The target is an M67 family peptidase from Chloroflexota: MRCLGCSDLDAMSVVFRLRKKHWQQMRADAAHKAPEEACGLVAGLEGTSTKVYAVENSLHSPVKFRMDAQQQVDAFLKIEKKGWELAAIYHSHPNGPETPSITDIAEAAYPDVIHLIWSGLNGEWQCRGFIIRQGAFVEIGLEVLDQE

The starting antibody Fv is: VH: EVQLQQSGPELVQPGASVKISCKTSGYILRSGRMHWVKQSHGKSLEWIGGILPRIEYESYKQSFKDKATLTVDKSSSTAYMELNSLTSEDSAVYYCATNRFRYWGQGTLVTVSA VL: DILLTQSPAILSVSPGERVSFSCRASQSVKDDLHWFQQRINGSPRLLIEYASTLASGIPSRFSGSGSGTDFTLTINSVESEDIADYYCQQSAGDPETFGSGTKLEIK

The predicted pose of the binder on its target:
Amino acid sequence: MRCLGCSDLDAMSVVFRLRKKHWQQMRADAAHKAPEEACGLVAGLEGTSTKVYAVENSLHSPVKFRMDAQQQVDAFLKIEKKGWELAAIYHSHPNGPETPSITDIAEAAYPDVIHLIWSGLNGEWQCRGFIIRQGAFVEIGLEVLDQE
Amino acid sequence: EVQLQQSGPELVQPGASVKISCKTSGYILRSGRMHWVKQSHGKSLEWIGGILPRIEYESYKQSFKDKATLTVDKSSSTAYMELNSLTSEDSAVYYCATNRFRYWGQGTLVTVSA
Amino acid sequence: DILLTQSPAILSVSPGERVSFSCRASQSVKDDLHWFQQRINGSPRLLIEYASTLASGIPSRFSGSGSGTDFTLTINSVESEDIADYYCQQSAGDPETFGSGTKLEIK
């Protein structure tokens, strides 16, 4: 689902750039944690990822996530000290859906941060990015950079 | 451009408390840690502590843990530092600063009468 | 706490001269070392971040180098407006700490 003209930035024009190693780190985390939901934070600068911080899902649940409070603080401090920003958060849906769940929308705590959803249908992991605001979501573009 | 506006100078008696404000142009809602720094006359800069406004996490240099209290008001984009039990050794200029100290307030002079 | 030692305490140079400021850390801070300028009656101003990255709006006569424990700030050709105190600062550990400072005087 898309929302034309929503937010300060047109969601159709928003592209988040992920370095290949960061994409692979999130995928590996999602696969390793399955069937539980994985979660974490993605630091970025100027629309491009700089580092992935995988954190424990304190609920240890296949259908819900809650980032461990201390690991979340530690990640925020590390991001701050590098002069980066929180660009995205991610979590996984090992058995779908490929979009934000009703729970994700209802419990979104980061309305101005990109939400990356990893879905693991048939052992095949895919990632889609969204902005989630007050009962709705809008998909944004993801570009995986093949940096050498 | 980010601007930090601190409250004006304070002249106080020993044993009193002061609360210094640092109003931002909305930085608190979108940024990392807000920092507070002490500079005694003719001396170097000393980090007091910082606060992560999004999760309201405070950290302090050990020597300031019982001296300073950091808070934020996200609705007004204002950070606060309260200094308690003031002595002449607390006389200094106090600064607020943004993440990575990229932007600084103008400083607040606190003078504790001897 | 990570101690930052700046030397010398005072540098006195003529306009147009090259000047270098030294900062030594008590343990490795990798490249998490930053430099600030403070003019009389002014707030600190960020000059260099992460050892060698020039901050926005800072003249190119300023540069930084070093890693680990030994760091240098250089002004290639000193101007009268550069009269100030200069501080290094580390963000590798908490508490974040500042150096003792070096005062630059113009003869």

Numbering is sequential along each chain. Antibody residues are marked heavy-chain or light-chain, and the rest belong to the target. These binding labels rest on scoring predicted structures, so neither structures nor outcomes are measured.

The site centres on a target helix presenting V73, F76, L77, E80 and K81, with Y110 on a nearby loop. CDR-H2 covers the hydrophobic residues, CDR-H1 meets E80, and the light chain reaches K81 through G83.

## Design 1

Q: What follows from heavy-chain L to I at position 52 and light-chain D to V at position 32?

A: The pair is predicted to be very harmful. Heavy-chain L52 in CDR-H2 rests against L77, while light-chain D32 in CDR-L1 has no consistent partner. The variant cannot be placed reliably, so contacts offer no explanation.

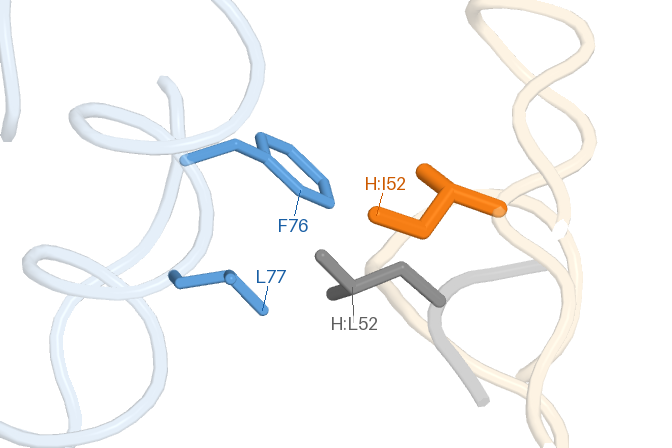
Heavy-chain L to I at position 52 near F76 and L77, with the old side chain gray, the new orange and target residues blue. In every panel, a dashed line is a polar contact in that particular model; the description keeps to bonds found in a majority of the models.

## Design 2

Q: How do heavy-chain H to Y at position 35 and R to Q at position 100 fare?

A: They are predicted to be harmless. Heavy-chain Y35 in CDR-H1 preserves the hydrogen bond to E80. In CDR-H3, heavy-chain Q100 trades contact with K81 for a hydrogen bond to the E80 backbone. With no advantage, the starting design stays.

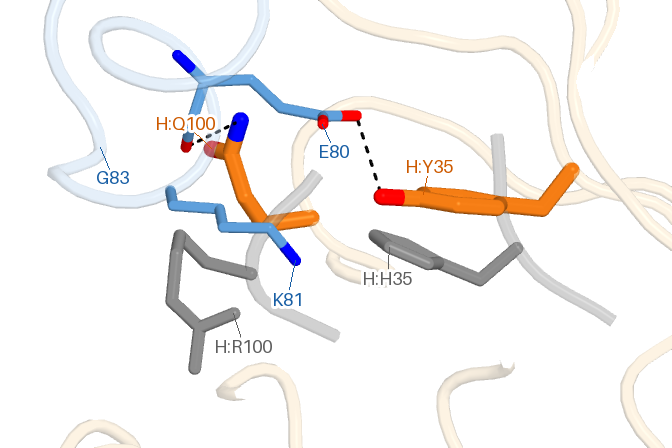
Heavy-chain H to Y at position 35 and R to Q at position 100, with E80 and K81.

## Design 3

Q: What about heavy-chain R to H at both positions 33 and 100?

A: The calculation strongly disfavors this design, and its placement is uncertain. Heavy-chain R33 originally forms a salt bridge with E80, and heavy-chain R100 touches K81. Histidine is shorter and mostly neutral, so losing that bridge is a plausible cause.

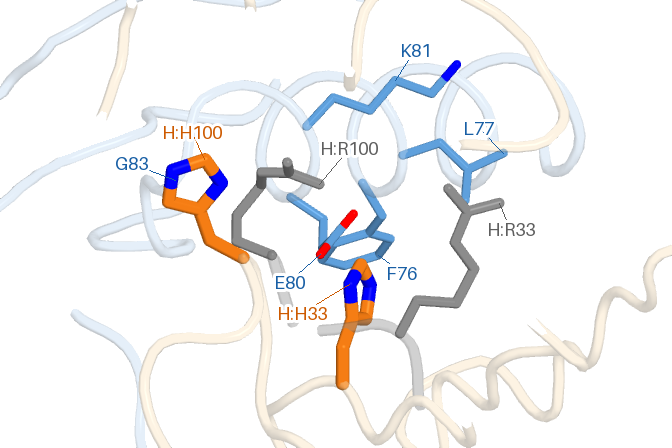
Heavy-chain R to H at positions 33 and 100, near L77, E80 and K81.

## Design 4

Q: What happens with heavy-chain R to Y at position 100 and light-chain Y to W at position 50?

A: Binding is predicted to diminish sharply, with no dependable arrangement modelled. Heavy-chain R100 lies against K81, and light-chain Y50 in CDR-L2 hydrogen-bonds to the backbone of K81 through G83. The new rings may crowd this stretch, but neither is tested alone.

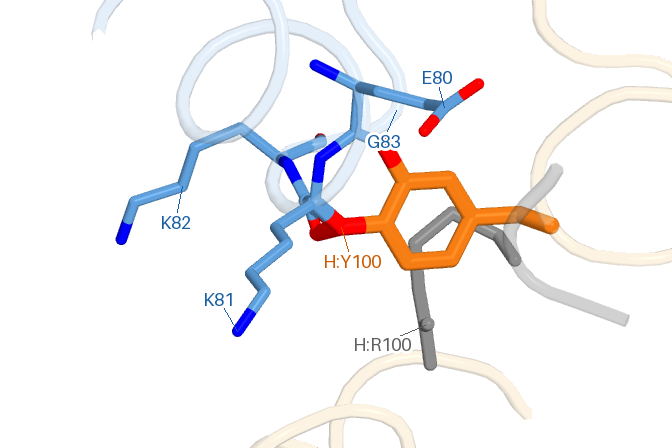
Heavy-chain R to Y at position 100, beside E80 through G83.

## Design 5

Q: What comes of heavy-chain I to N at position 28 and light-chain Y to F at position 50?

A: The pair is predicted to boost binding and becomes the best design so far. Heavy-chain I28 in CDR-H1 has no lasting contact, whereas its polar replacement hydrogen-bonds to D112. Light-chain F50 loses the backbone hydrogen bonds but lies along K81 through G83. Reaching the D112 loop may account for the gain.

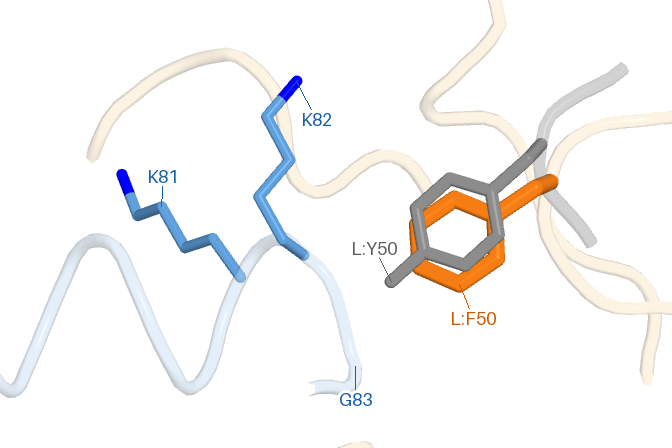
Light-chain Y to F at position 50, with K81, K82 and G83.

## Design 6

Q: How do heavy-chain Y to L at position 57 and light-chain G to Y at position 93 compare?

A: They are inferior by the score and are dropped. Heavy-chain L57 in CDR-H2 keeps L77 but loses V73, while light-chain position 93 only grazes K81 either way. E80 gains other contacts but loses its bonds to heavy-chain R33 and H35, which may be the larger cost.

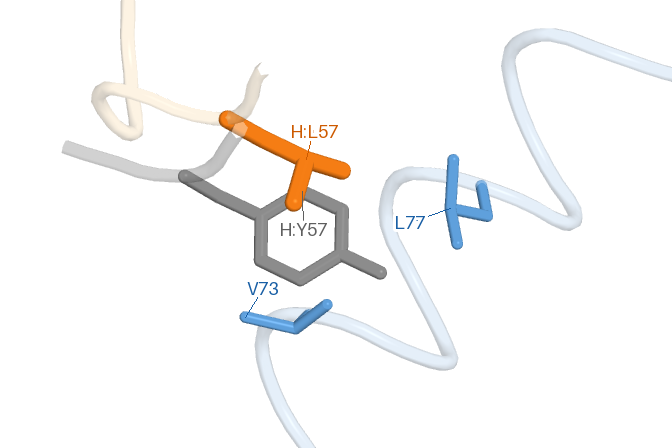
Heavy-chain Y to L at position 57, near V73 and L77.

## Design 7

Q: What do heavy-chain L to F at position 52 and R to M at position 54 do?

A: Together they are predicted to stabilize the complex, and both carry forward. Heavy-chain F52 extends its contact from F76 to L77. Heavy-chain M54 gives up a salt bridge with D112 but adds L86 to its F76 and Y110 contacts. Fuller hydrophobic coverage apparently outweighs the lost charge pair.

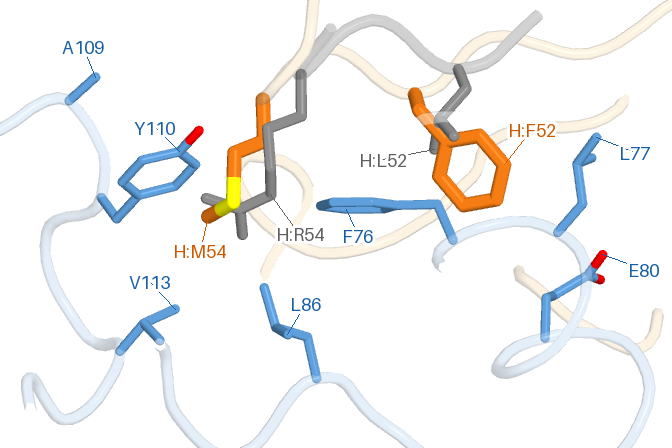
Heavy-chain L to F at position 52 and R to M at position 54, among F76, L77, L86 and Y110.

## Design 8

Q: What is the effect of light-chain D to Y at position 32?

A: The calculation favors it, making this the best design so far. Light-chain D32 only brushes K81, whereas the ring settles against it, probably exploiting lysine's long hydrocarbon stem. Heavy-chain CDR-H1 also gains contacts with E85, D112 and V113.

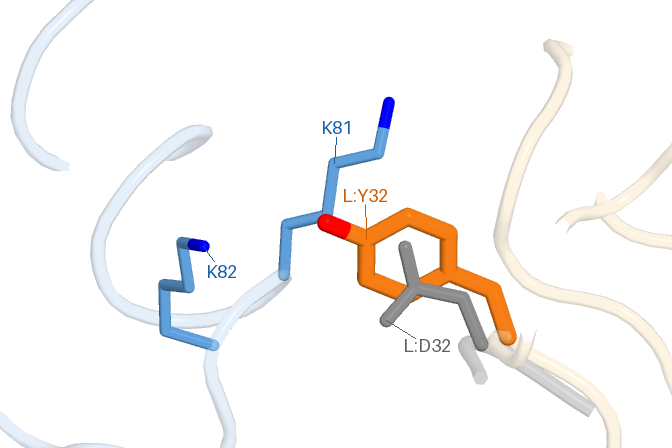
Light-chain D to Y at position 32, beside K81 and K82.

## Design 9

Q: What follows from heavy-chain I to T at position 55 and light-chain Y to W at position 32?

A: This design is far inferior by the score. Heavy-chain I55 covers Q72, V73 and F76, and light-chain Y32 meets K81, but the variant has no trustworthy placement. Either polarity on the hydrophobic patch or extra bulk beside K81 could be responsible.

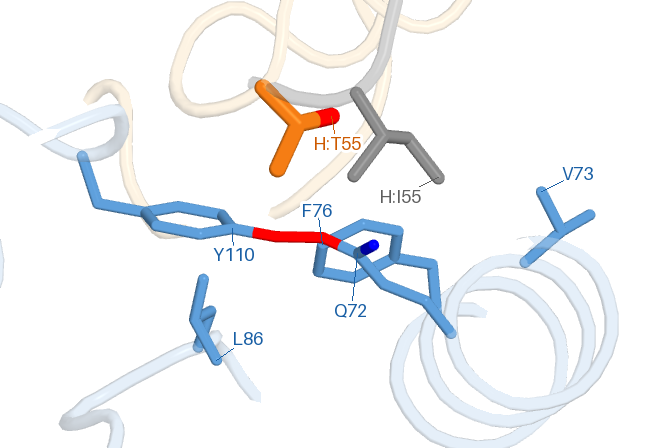
Heavy-chain I to T at position 55, near Q72, V73 and F76.

## Design 10

Q: How does heavy-chain R to S at position 33 fare?

A: It is predicted to be harmful and is not kept. The salt bridge with E80 becomes a hydrogen bond, and CDR-H1 loses contacts with P111 through V113. A small neutral donor seems a poor replacement for a long, positive side chain here.

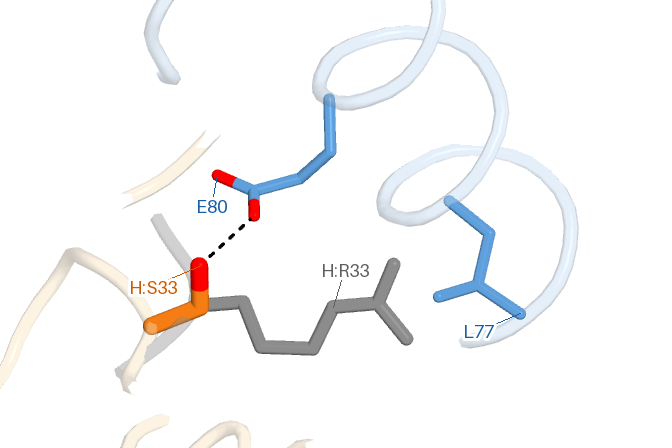
Heavy-chain R to S at position 33, with L77 and E80.

## Design 11

Q: What about heavy-chain R to V at position 30 and light-chain F to Y at position 50?

A: Predicted binding holds level, and neither is adopted. Heavy-chain V30 touches Y110 instead of P111 through V113, surrendering a salt bridge with D112. Light-chain Y50 regains backbone hydrogen bonds to K81 and G83. The bridge looks dispensable, unless the substitutions offset each other.

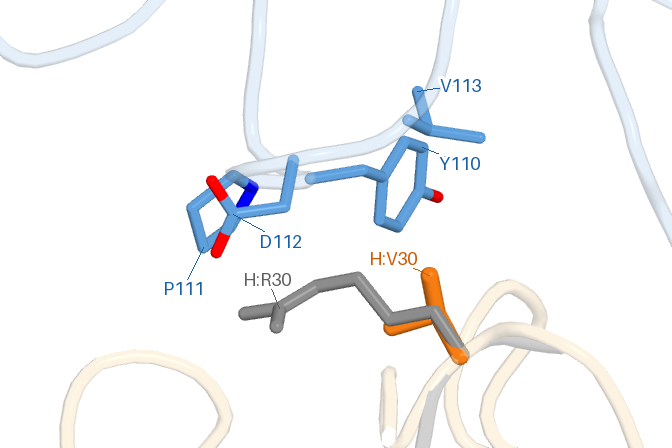
Heavy-chain R to V at position 30, beside Y110 through V113.

## Design 12

Q: What happens with heavy-chain L to F at position 29 and R to H at position 30?

A: The result is superior by the score and becomes the best design so far. Heavy-chain position 29 goes from no regular contact to skimming D112. Heavy-chain H30 loses the D112 salt bridge but sits against Y110 and V113. The loops may fit together better, though the credit cannot be divided.

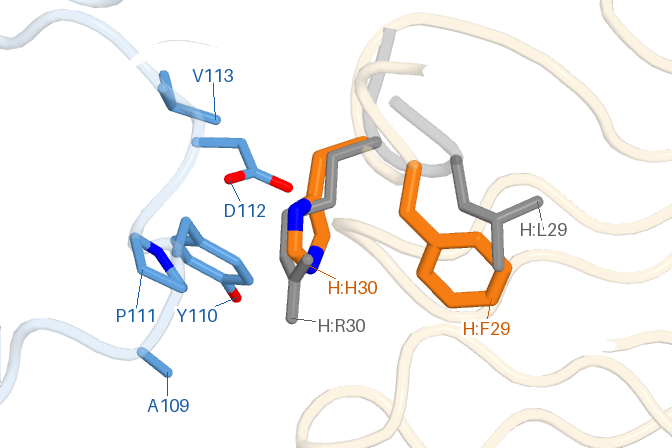
Heavy-chain L to F at position 29 and R to H at position 30, along Y110 through V113.

## Design 13

Q: What does heavy-chain F to A at position 52 do?

A: It is predicted to destabilize the complex, so the ring stays. Heavy-chain A52 retains F76 but loses L77, and CDR-H1 gives up contacts with Y110, D112 and V113. Neighbors pick up F76 and L77, but apparently cannot replace the missing bulk.

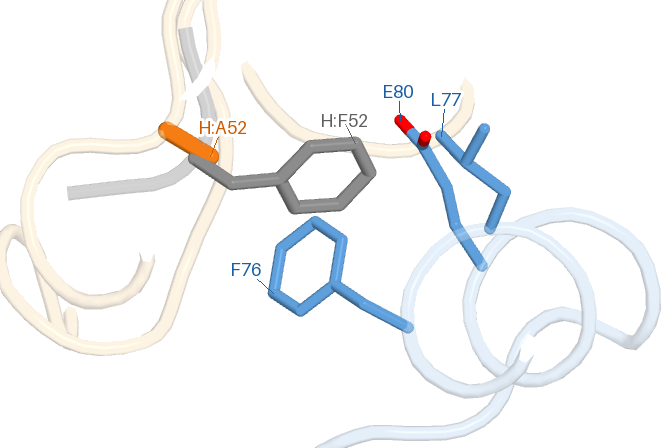
Heavy-chain F to A at position 52, near F76 and L77.

## Design 14

Q: How does heavy-chain N to Y at position 28 compare?

A: The calculation is indifferent, and the substitution is left out. The ring reaches L4 and V113, and backbone hydrogen bonding shifts from D112 to P111 and V113. Meanwhile, heavy-chain H30 loses Y110 and V113, and heavy-chain S31 loses its E85 hydrogen bond. Gains and losses seem to cancel.

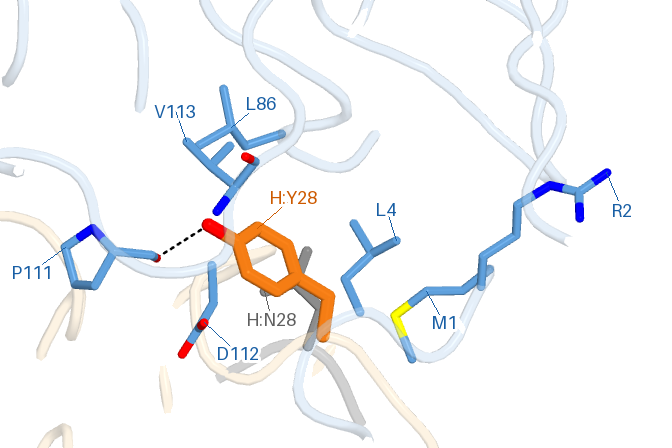
Heavy-chain N to Y at position 28, with L4, P111, D112 and V113.

## Design 15

Q: What comes of heavy-chain R to W at position 33 and H to K at position 35?

A: They are predicted to diminish binding greatly. Heavy-chain W33 spreads over F76, L77 and E80, while heavy-chain K35 turns a hydrogen bond with E80 into the replacement salt bridge. Heavy-chain S31 loses E85. The contacts hardly explain so large a drop, but evidently a bridge alone is insufficient.

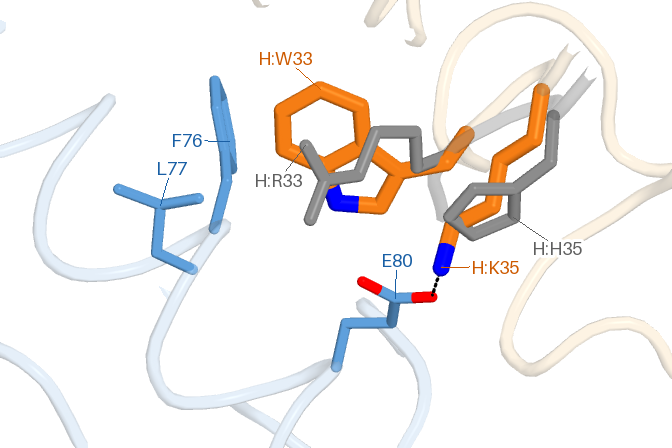
Heavy-chain R to W at position 33 and H to K at position 35, facing F76, L77 and E80.

## Design 16

Q: What is the effect of light-chain F to Y at position 50 alone?

A: It is predicted to be harmless but brings no benefit, so it is not adopted. Hydrogen bonds to the K81 and G83 backbone return, while contact with K82 and the heavy-chain S31 bond to E85 disappear. This hints that heavy-chain N28 drove the gain in design 5, although the background differs.

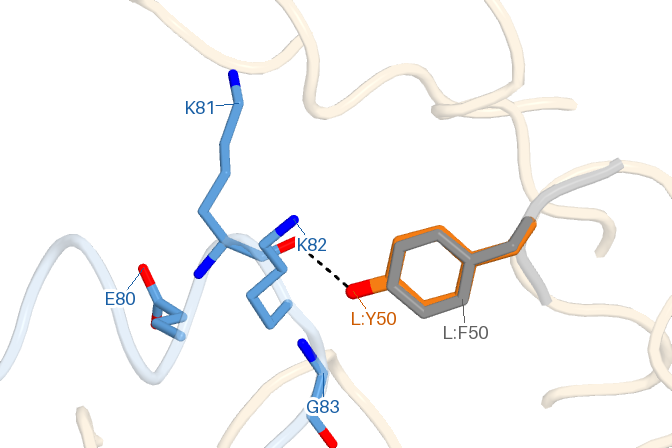
Light-chain F to Y at position 50, beside E80 through G83.

## What the target wants

Design 12 is the overall best, far superior to the start by the score and with a confidently predicted interface. It carries heavy-chain N28, F29, H30, F52 and M54, plus light-chain Y32 and F50.

Its sequence is: VH: EVQLQQSGPELVQPGASVKISCKTSGYNFHSGRMHWVKQSHGKSLEWIGGIFPMIEYESYKQSFKDKATLTVDKSSSTAYMELNSLTSEDSAVYYCATNRFRYWGQGTLVTVSA VL: DILLTQSPAILSVSPGERVSFSCRASQSVKDYLHWFQQRINGSPRLLIEFASTLASGIPSRFSGSGSGTDFTLTINSVESEDIADYYCQQSAGDPETFGSGTKLEIK

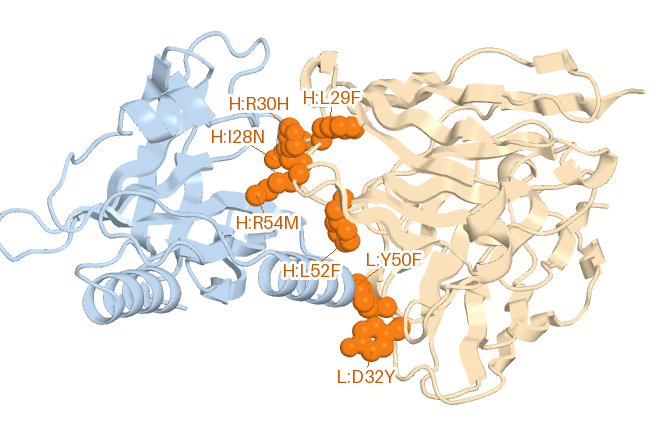
The final complex, with the target pale blue, the binder pale orange and side chains that differ from the start as orange spheres.

The predictions favor substantial hydrophobic side chains over V73, F76, L77, L86 and Y110, supplied by heavy-chain F52, M54, I55 and Y57. At E80, they favor heavy-chain R33, with a hydrogen-bond donor at heavy-chain position 35. Along K81 through G83, they favor light-chain Y32 and either F or Y at light-chain position 50. The Y110 through V113 loop suits close contact from heavy-chain H30 and backbone hydrogen bonding from N or Y at heavy-chain position 28, with no apparent need for a D112 salt bridge.

The calculation disfavors shrinking heavy-chain F52, and every design replacing heavy-chain R33. Heavy-chain T55 and W at light-chain position 32 or 50 also warrant caution, though each appears only in a pair.